The problem at this site was how to cover exposed greasy and aromatic side chains while accommodating the charged groups, mostly acidic, scattered among them. The target was a response regulator from Enhydrobacter sp., possibly just one domain of it, and the binder was a helical miniprotein of 90 residues. All structures here were predicted, and every effect on binding was judged from those models rather than measured.

Target sequence: MASFNNPKAGQDPGRLDGLNILVAEDDFVIAEYVRTVIEWAGGSAIGPAAMVANARTLAMTEPLDGAVLDIQLRDGDAVPIMDLLDSRGVPFVVLTGHAHTVLPNRFHHAPYLAKPFEEAELIRRLAEALEYGRAPLPAWRHMTSRARGNC

Starting binder sequence: PSRAERRQKFLDVKLIIVKFMLDVVIKNPDLYDPTVDILQDVKEAIEKSENIQALLDFLEELKREIEKAGDEELLEKHEEVAEEIEEVLA

Structure prediction before any mutation:
Amino acid sequence: MASFNNPKAGQDPGRLDGLNILVAEDDFVIAEYVRTVIEWAGGSAIGPAAMVANARTLAMTEPLDGAVLDIQLRDGDAVPIMDLLDSRGVPFVVLTGHAHTVLPNRFHHAPYLAKPFEEAELIRRLAEALEYGRAPLPAWRHMTSRARGNC
Amino acid sequence: PSRAERRQKFLDVKLIIVKFMLDVVIKNPDLYDPTVDILQDVKEAIEKSENIQALLDFLEELKREIEKAGDEELLEKHEEVAEEIEEVLA
Repeated sequence: MASFNNPKAGQDPGRLDGLNILVAEDDFVIAEYVRTVIEWAGGSAIGPAAMVANARTLAMTEPLDGAVLDIQLRDGDAVPIMDLLDSRGVPFVVLTGHAHTVLPNRFHHAPYLAKPFEEAELIRRLAEALEYGRAPLPAWRHMTSRARGNC
Repeated sequence: PSRAERRQKFLDVKLIIVKFMLDVVIKNPDLYDPTVDILQDVKEAIEKSENIQALLDFLEELKREIEKAGDEELLEKHEEVAEEIEEVLA
């Protein structure tokens, strides 16, 4: 039942196969949960990094397909990391334990995810970020999914 | 079982345990106290091991801490988690 391909999405282990995902989170339990979800879904977690300085180094040096970032890290907020990832064309999901409040307008398009969250929700937000924040979709995708209008 | 199948089974068990640990910490913030060694044990089991037994040993230690806290709801959840893990390992 739960092992079937559930229509609610995000329960398919392997959804992140072969992807490198940076994790920046200073809470060890949350960081480990995010890392475990990424690995469980077939991806590779880069980090986790608890500090902006370490996350910046990873974001500059590692091949990244995406990222999961807390707004606040041990040594400051994650805005410099978001700017660096944007400059590299690396999409990201923002984790928040607070009401949506303090991101510059340029990041309001990024998917965000309130804590606590389930693994399926994290995977879904990552998939959304990866699809919308990367190079244009193949032409067949544009023709089939949206040419028929809204159902 | 293949190496990939054993890896996935390990990850299935790890996900169940880490998810439960997150739930425990959210409901019992005193377990975030750095003088409580439970988080260090989780860190060691997860970082150092593809060893399911180490994860199960941690789950038993977590049960003892929940018992000390007297949280009957989490004790029931612990039993459900243990049953879920047995099903994965069966």

The binder's first helix lay along the target helix running from F28 to W40 and reached across to target E118 and E119. Its second helix met target D27, F28, V29 and E32. This design was the initial template, meaning the best so far, on which each trial was built and against which it was judged.

The first trial changed L to Y at position 11, D to M at 12 and K to R at 43, and was predicted to bind far worse. Binder Y11 kept its hold on target E39 and W40, even hydrogen bonding to E39, and R43 stayed on target F28. Methionine, however, gave up the aspartate's hydrogen bond to target W40, and binder Y32 lost its bond to target D27. Those polar losses may have outweighed the gain.

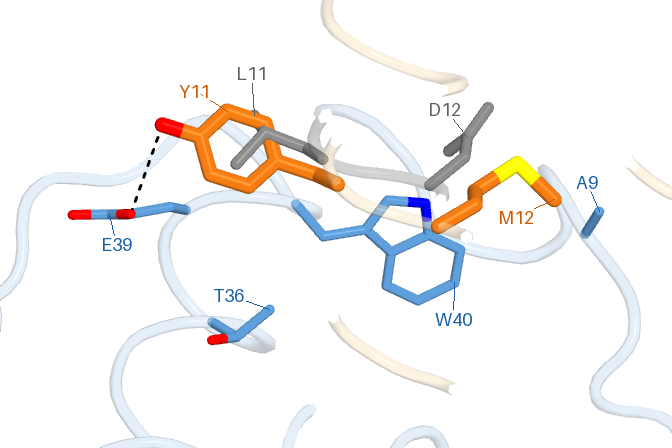
L to Y at 11 and D to M at 12 near target A9, E39 and W40, with old side chains gray, new ones orange and target residues blue. Only one of the repeated predictions is pictured each time, with dashes for its possible hydrogen bonds; the text goes by what most predictions agree on, which may be fewer bonds.

Replacing L with Y at position 22 and A with E at 82 left predicted binding about the same. The tyrosine extended the leucine's contacts with target V29 and Y33 to I30 and P116, and hydrogen bonded to the F117 backbone. Position 82 lay off the interface. The wider footprint brought no evident benefit here, so the template stayed.

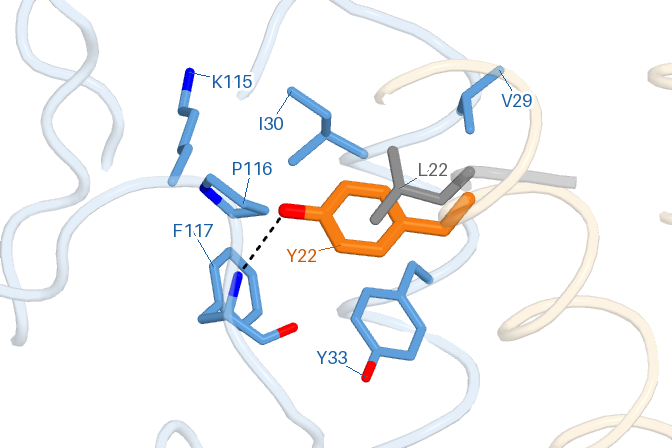
L to Y at 22 among target V29, I30, Y33, P116 and F117.

L to M at position 11, K to F at 19 and I to V at 46 were together expected to hurt badly. The model could no longer place the binder reliably. Binder K19 had formed salt bridges with target E118 and E119, which phenylalanine cannot do, making it a plausible but unisolated culprit.

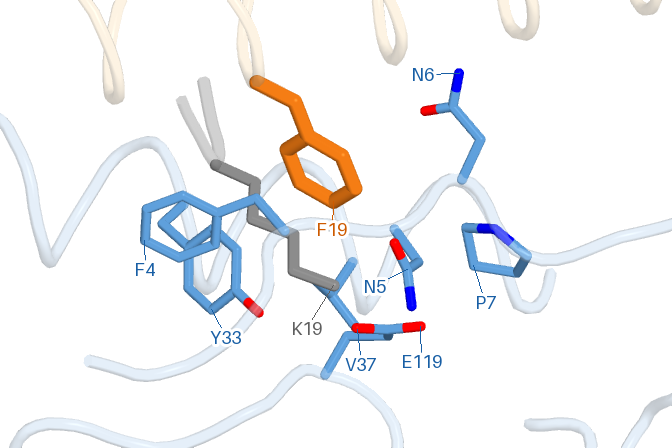
K to F at 19, with target Y33, V37 and E119.

With L to V at position 11 and L to Y at 15, the modelled interaction hardly changed. The shorter valine touched only target W40. The tyrosine gave up target Y33, T36 and V37 but stayed against W40 and hydrogen bonded to E119, perhaps a fair exchange. Neither was kept.

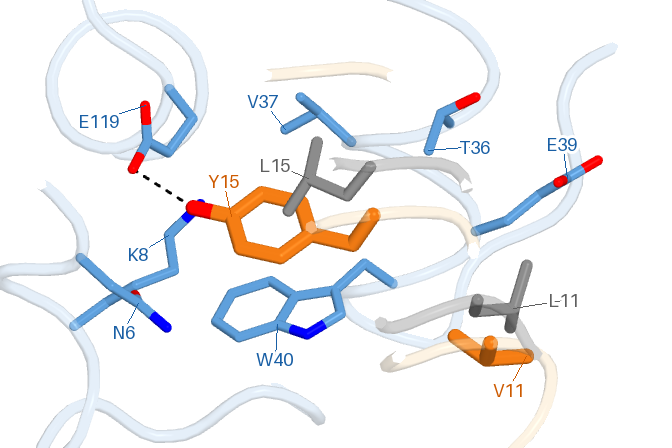
L to Y at 15 and L to V at 11 near target T36, W40 and E119.

Next came I to V at position 17 and I to T at 26, and the design was predicted to bind far better. Neither new residue made a steady target contact, and the old I26 had only grazed target P116. Elsewhere, binder V18, K19 and M21 gained contacts with target T36, E119 and E32, respectively, while a few others lapsed. The smaller side chains may have let the first helix settle differently, but the contacts do not really explain the gain. This became the template.

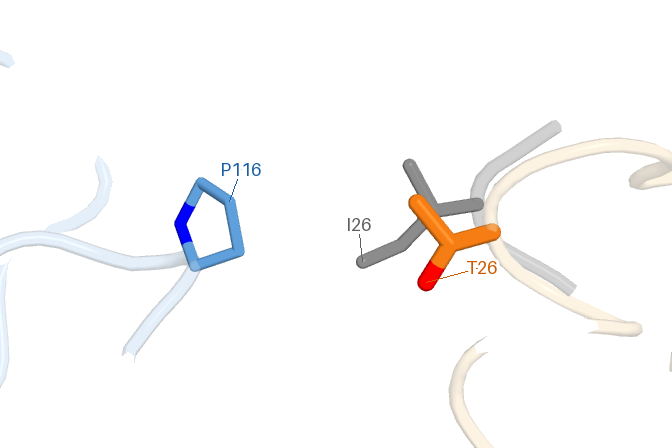
I to T at 26 beside target P116.

The modelled interaction got much weaker with L to A at position 15, V to E at 18 and K to R at 43. No dependable complex emerged. Binder L15 had covered target T36, W40 and E119, and V18 had sat against target E32, Y33 and T36. Alanine probably left a gap, while glutamate would have put a negative charge beside E32.

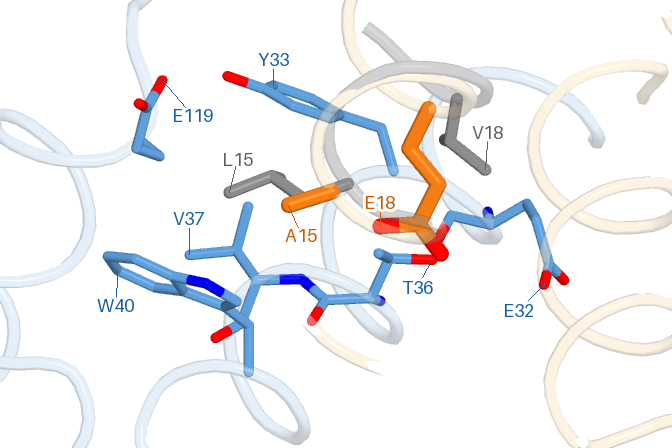
L to A at 15 and V to E at 18, laid onto the earlier design's pose, with target E32, Y33, T36 and W40.

Q to R at position 8, K to R at 14 and L to F at 15 were predicted to be harmless, though no improvement. Binder R8 hydrogen bonded to the backbone of target W40, and R14 kept the salt bridge to target E39 but not E32. The phenylalanine covered the leucine's patch plus target V37, suggesting room for a ring. The template was unchanged.

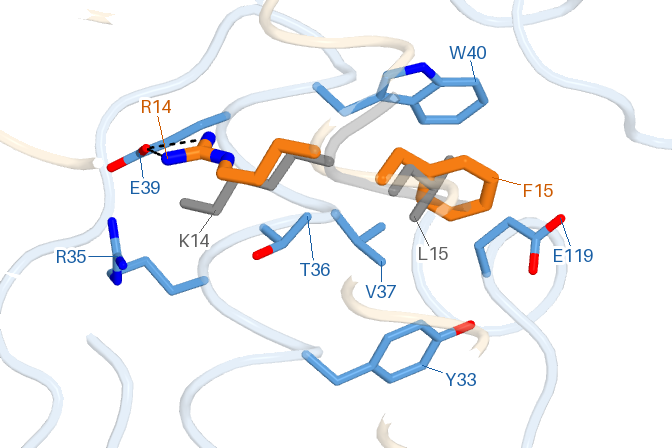
L to F at 15 and K to R at 14 near target R35, T36, V37, E39 and W40.

L to Y at position 22, now combined with D to E at 23 and Q to K at 40, was predicted to be helpful. The tyrosine again spanned target V29, I30, Y33 and P116, and binder T26 now met P116 too. Binder E23 made no steady contact, and K40 lay on target F28 as the glutamine had. Fuller coverage around P116 is a reasonable explanation, but the tyrosine had brought no gain earlier, so its partners or the changed template may have mattered. All three replacements entered the template.

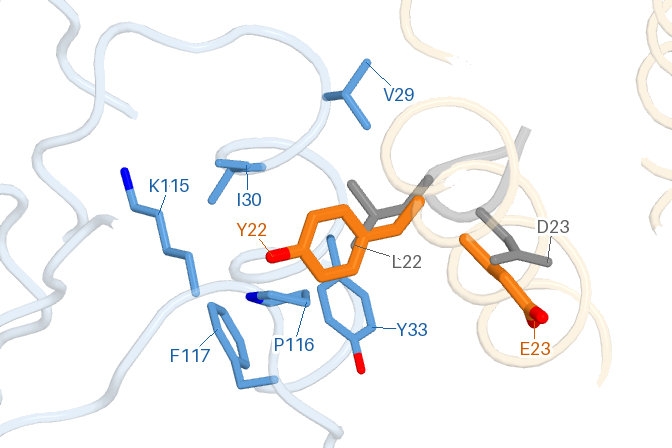
L to Y at 22 and D to E at 23, with target V29, I30, Y33 and P116.

A variant with L to E at position 15 and Y to F at 22 was predicted to bind much worse. The glutamate touched only target T36, abandoning V37, W40 and E119, and the phenylalanine traded target V29 and P116 for F117. The binder shifted, and its L11 and D12 came off target W40. A carboxylate on a largely nonpolar patch beside E119 was the likelier cause.

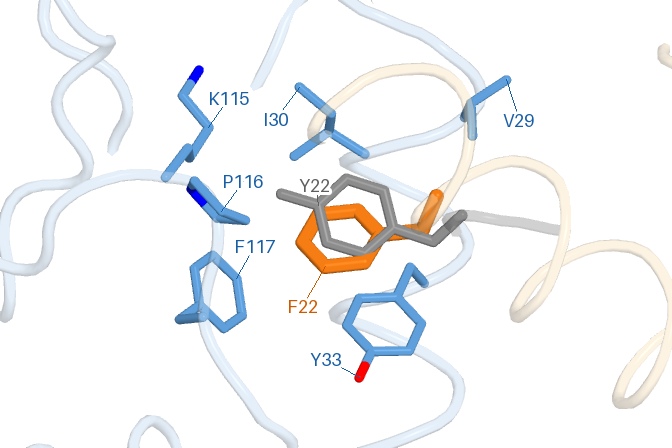
Y to F at 22 among target V29, I30, Y33, P116 and F117.

Predicted binding held level after L to I at position 15, V to I at 18 and K to R at 40. These conservative replacements kept their contacts, except that binder I15 no longer reached target E119. None was carried forward.

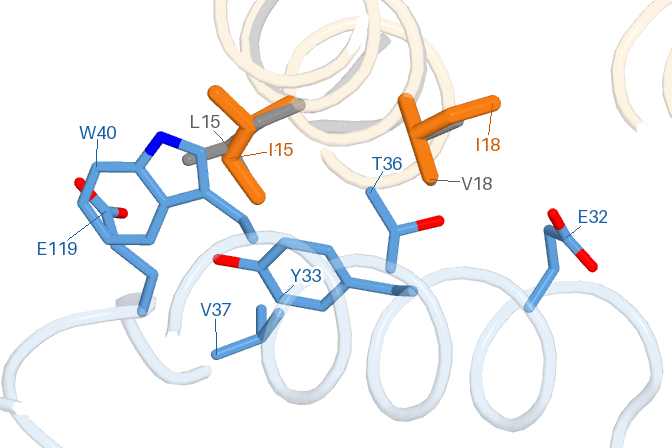
L to I at 15 and V to I at 18 against target E32, Y33, T36, V37 and W40.

On the second helix, L to S at position 39 with E to R at 47 was predicted to be very harmful. The small, polar serine lost the leucine's packing against target F28 and E32. Reversing the charge at 47 removed a salt bridge to target R35, leaving the arginine on F28. Binder K14 and Y32 also lost their bonds to target E39 and D27, so the damage apparently spread.

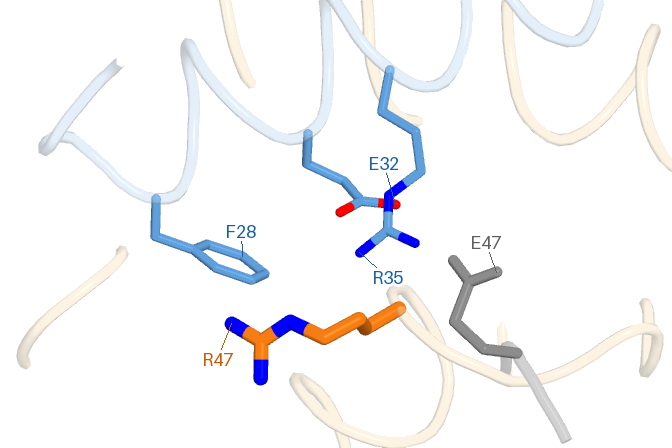
E to R at 47, with the old binder laid onto the new pose, near target F28, E32 and R35.

Y to R at position 22 and L to R at 39 made the modelled interaction weaker. Binder R22 found a salt bridge to target E118 and a hydrogen bond to the F117 backbone, but let go of I30 and P116. Binder R39 made no steady contact, and the binder moved on the target. The new polar bonds seemingly did not repay the lost packing.

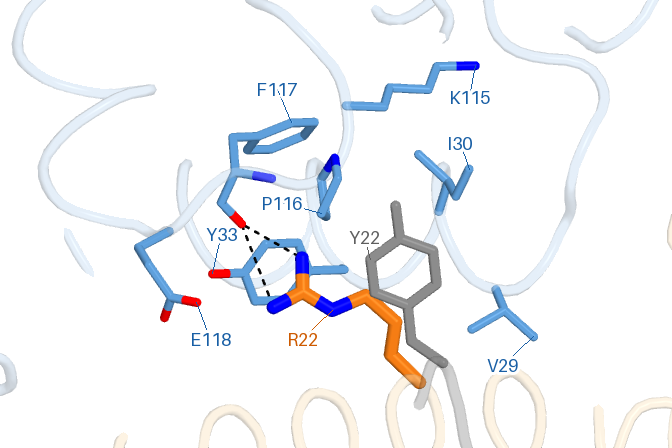
Y to R at 22 near target Y33, P116, F117 and E118.

The pairing of Q to M at position 8 and E to A at 47 was expected to hurt considerably. Methionine gained a contact with target W40, but alanine lost the bridge to target R35, the binder shifted, and its K14 separated from target E39. Although binder E47 had sat near the like charges of target E32 and E39, its bridge probably helped hold the helices in place.

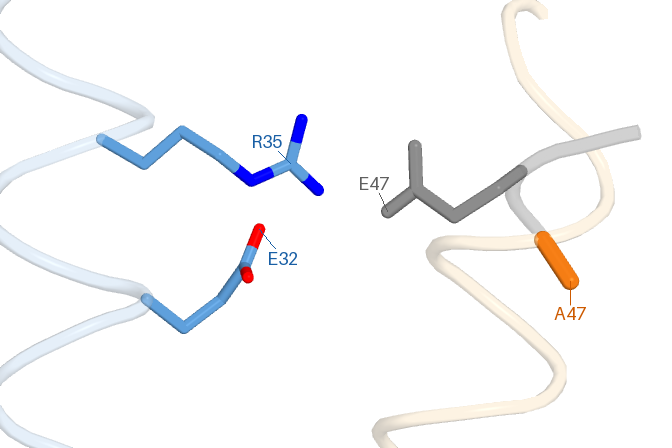
E to A at 47 near target E32 and R35.

With Y to W at position 22 and L to I at 39, the design was predicted to bind worse. Tryptophan added target K115 and F117 to the tyrosine's contacts, but isoleucine lost target E32, and binder V18, K19 and T26 each lost a contact. The larger ring may have propped the first helix away, or the isoleucine may simply have fitted poorly.

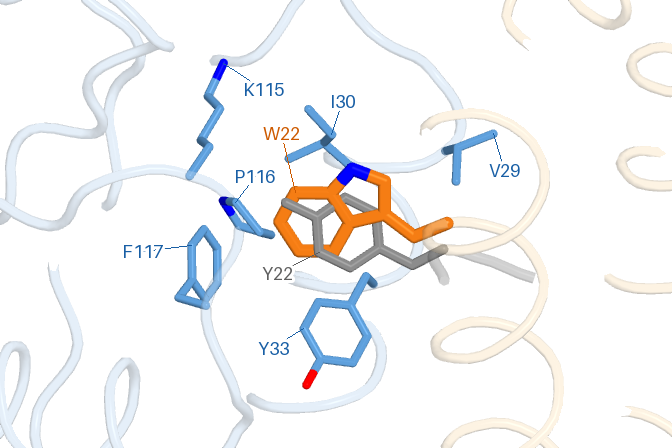
Y to W at 22 among target I30, Y33, K115, P116 and F117.

K to L at position 19 and Y to F at 32 weakened the modelled interaction sharply. Both kept some packing, on target Y33 and V29 respectively. But leucine could not bridge to target E118 and E119, and phenylalanine lacked the hydroxyl for hydrogen bonds to target D27 and the F28 backbone. Nonpolar bulk alone apparently did not suffice, though the two losses cannot be separated.

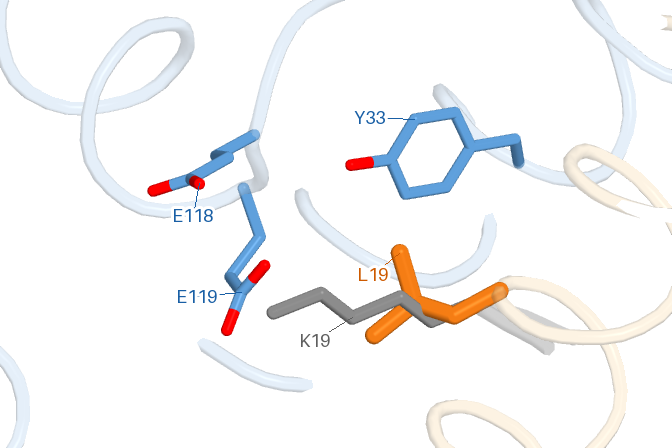
K to L at 19 near target Y33, E118 and E119.

L to M at position 11 and K to R at 43 were expected to make little difference. Methionine matched the leucine's contacts with target E39 and W40, while arginine exchanged a salt bridge to target E32 for packing on F28. This suggests that their companions caused the earlier setbacks involving these replacements.

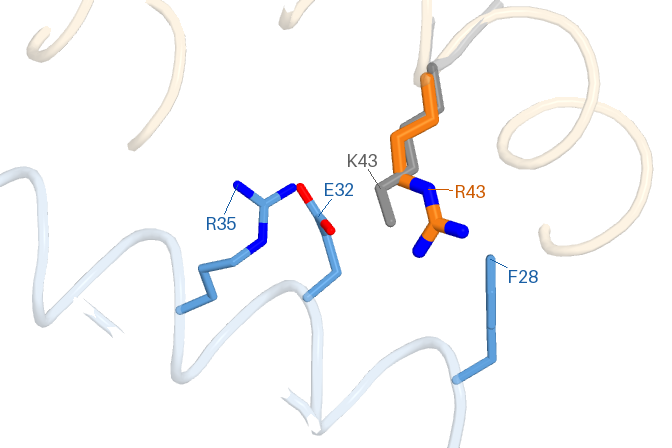
K to R at 43 near target F28, E32 and R35.

The best design was therefore the eighth trial's, carrying V17, Y22, E23, T26 and K40. It had a confidently modelled interface and was predicted to bind far better than the start.

Final binder sequence: PSRAERRQKFLDVKLIVVKFMYEVVTKNPDLYDPTVDILKDVKEAIEKSENIQALLDFLEELKREIEKAGDEELLEKHEEVAEEIEEVLA

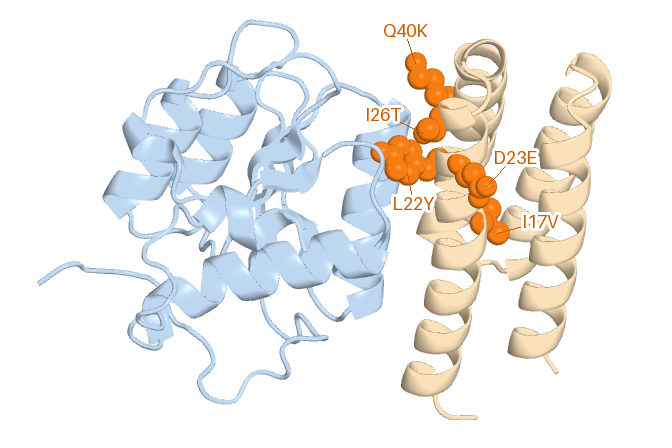
The final complex, with the target pale blue, the binder pale orange and side chains that differ from the start as orange spheres.

For this target, the predictions favor a nonpolar stripe along the binder's first helix: an aliphatic residue at 11 against target W40, a sizeable aliphatic or aromatic one at 15 over T36, V37 and W40, and valine or isoleucine at 18 against Y33. Tyrosine at 22 best covered the target surface from V29 to P116, in a design with the smaller valine and threonine at 17 and 26. On the second helix, they favor leucine at 39 against target F28 and E32.

Around that core they favor matched polar partners: binder D12 for target W40, lysine or arginine at 14 for target E39, binder K19 for target E118 and E119, binder Y32 for target D27, and binder E47 for target R35. Since replacements always came in groups, each assignment is an inference. The models argue against acids at 15 or 18, alanine at 15, polar residues at 39, and trading the bonds at 12, 19, 32 or 47 for nonpolar contact.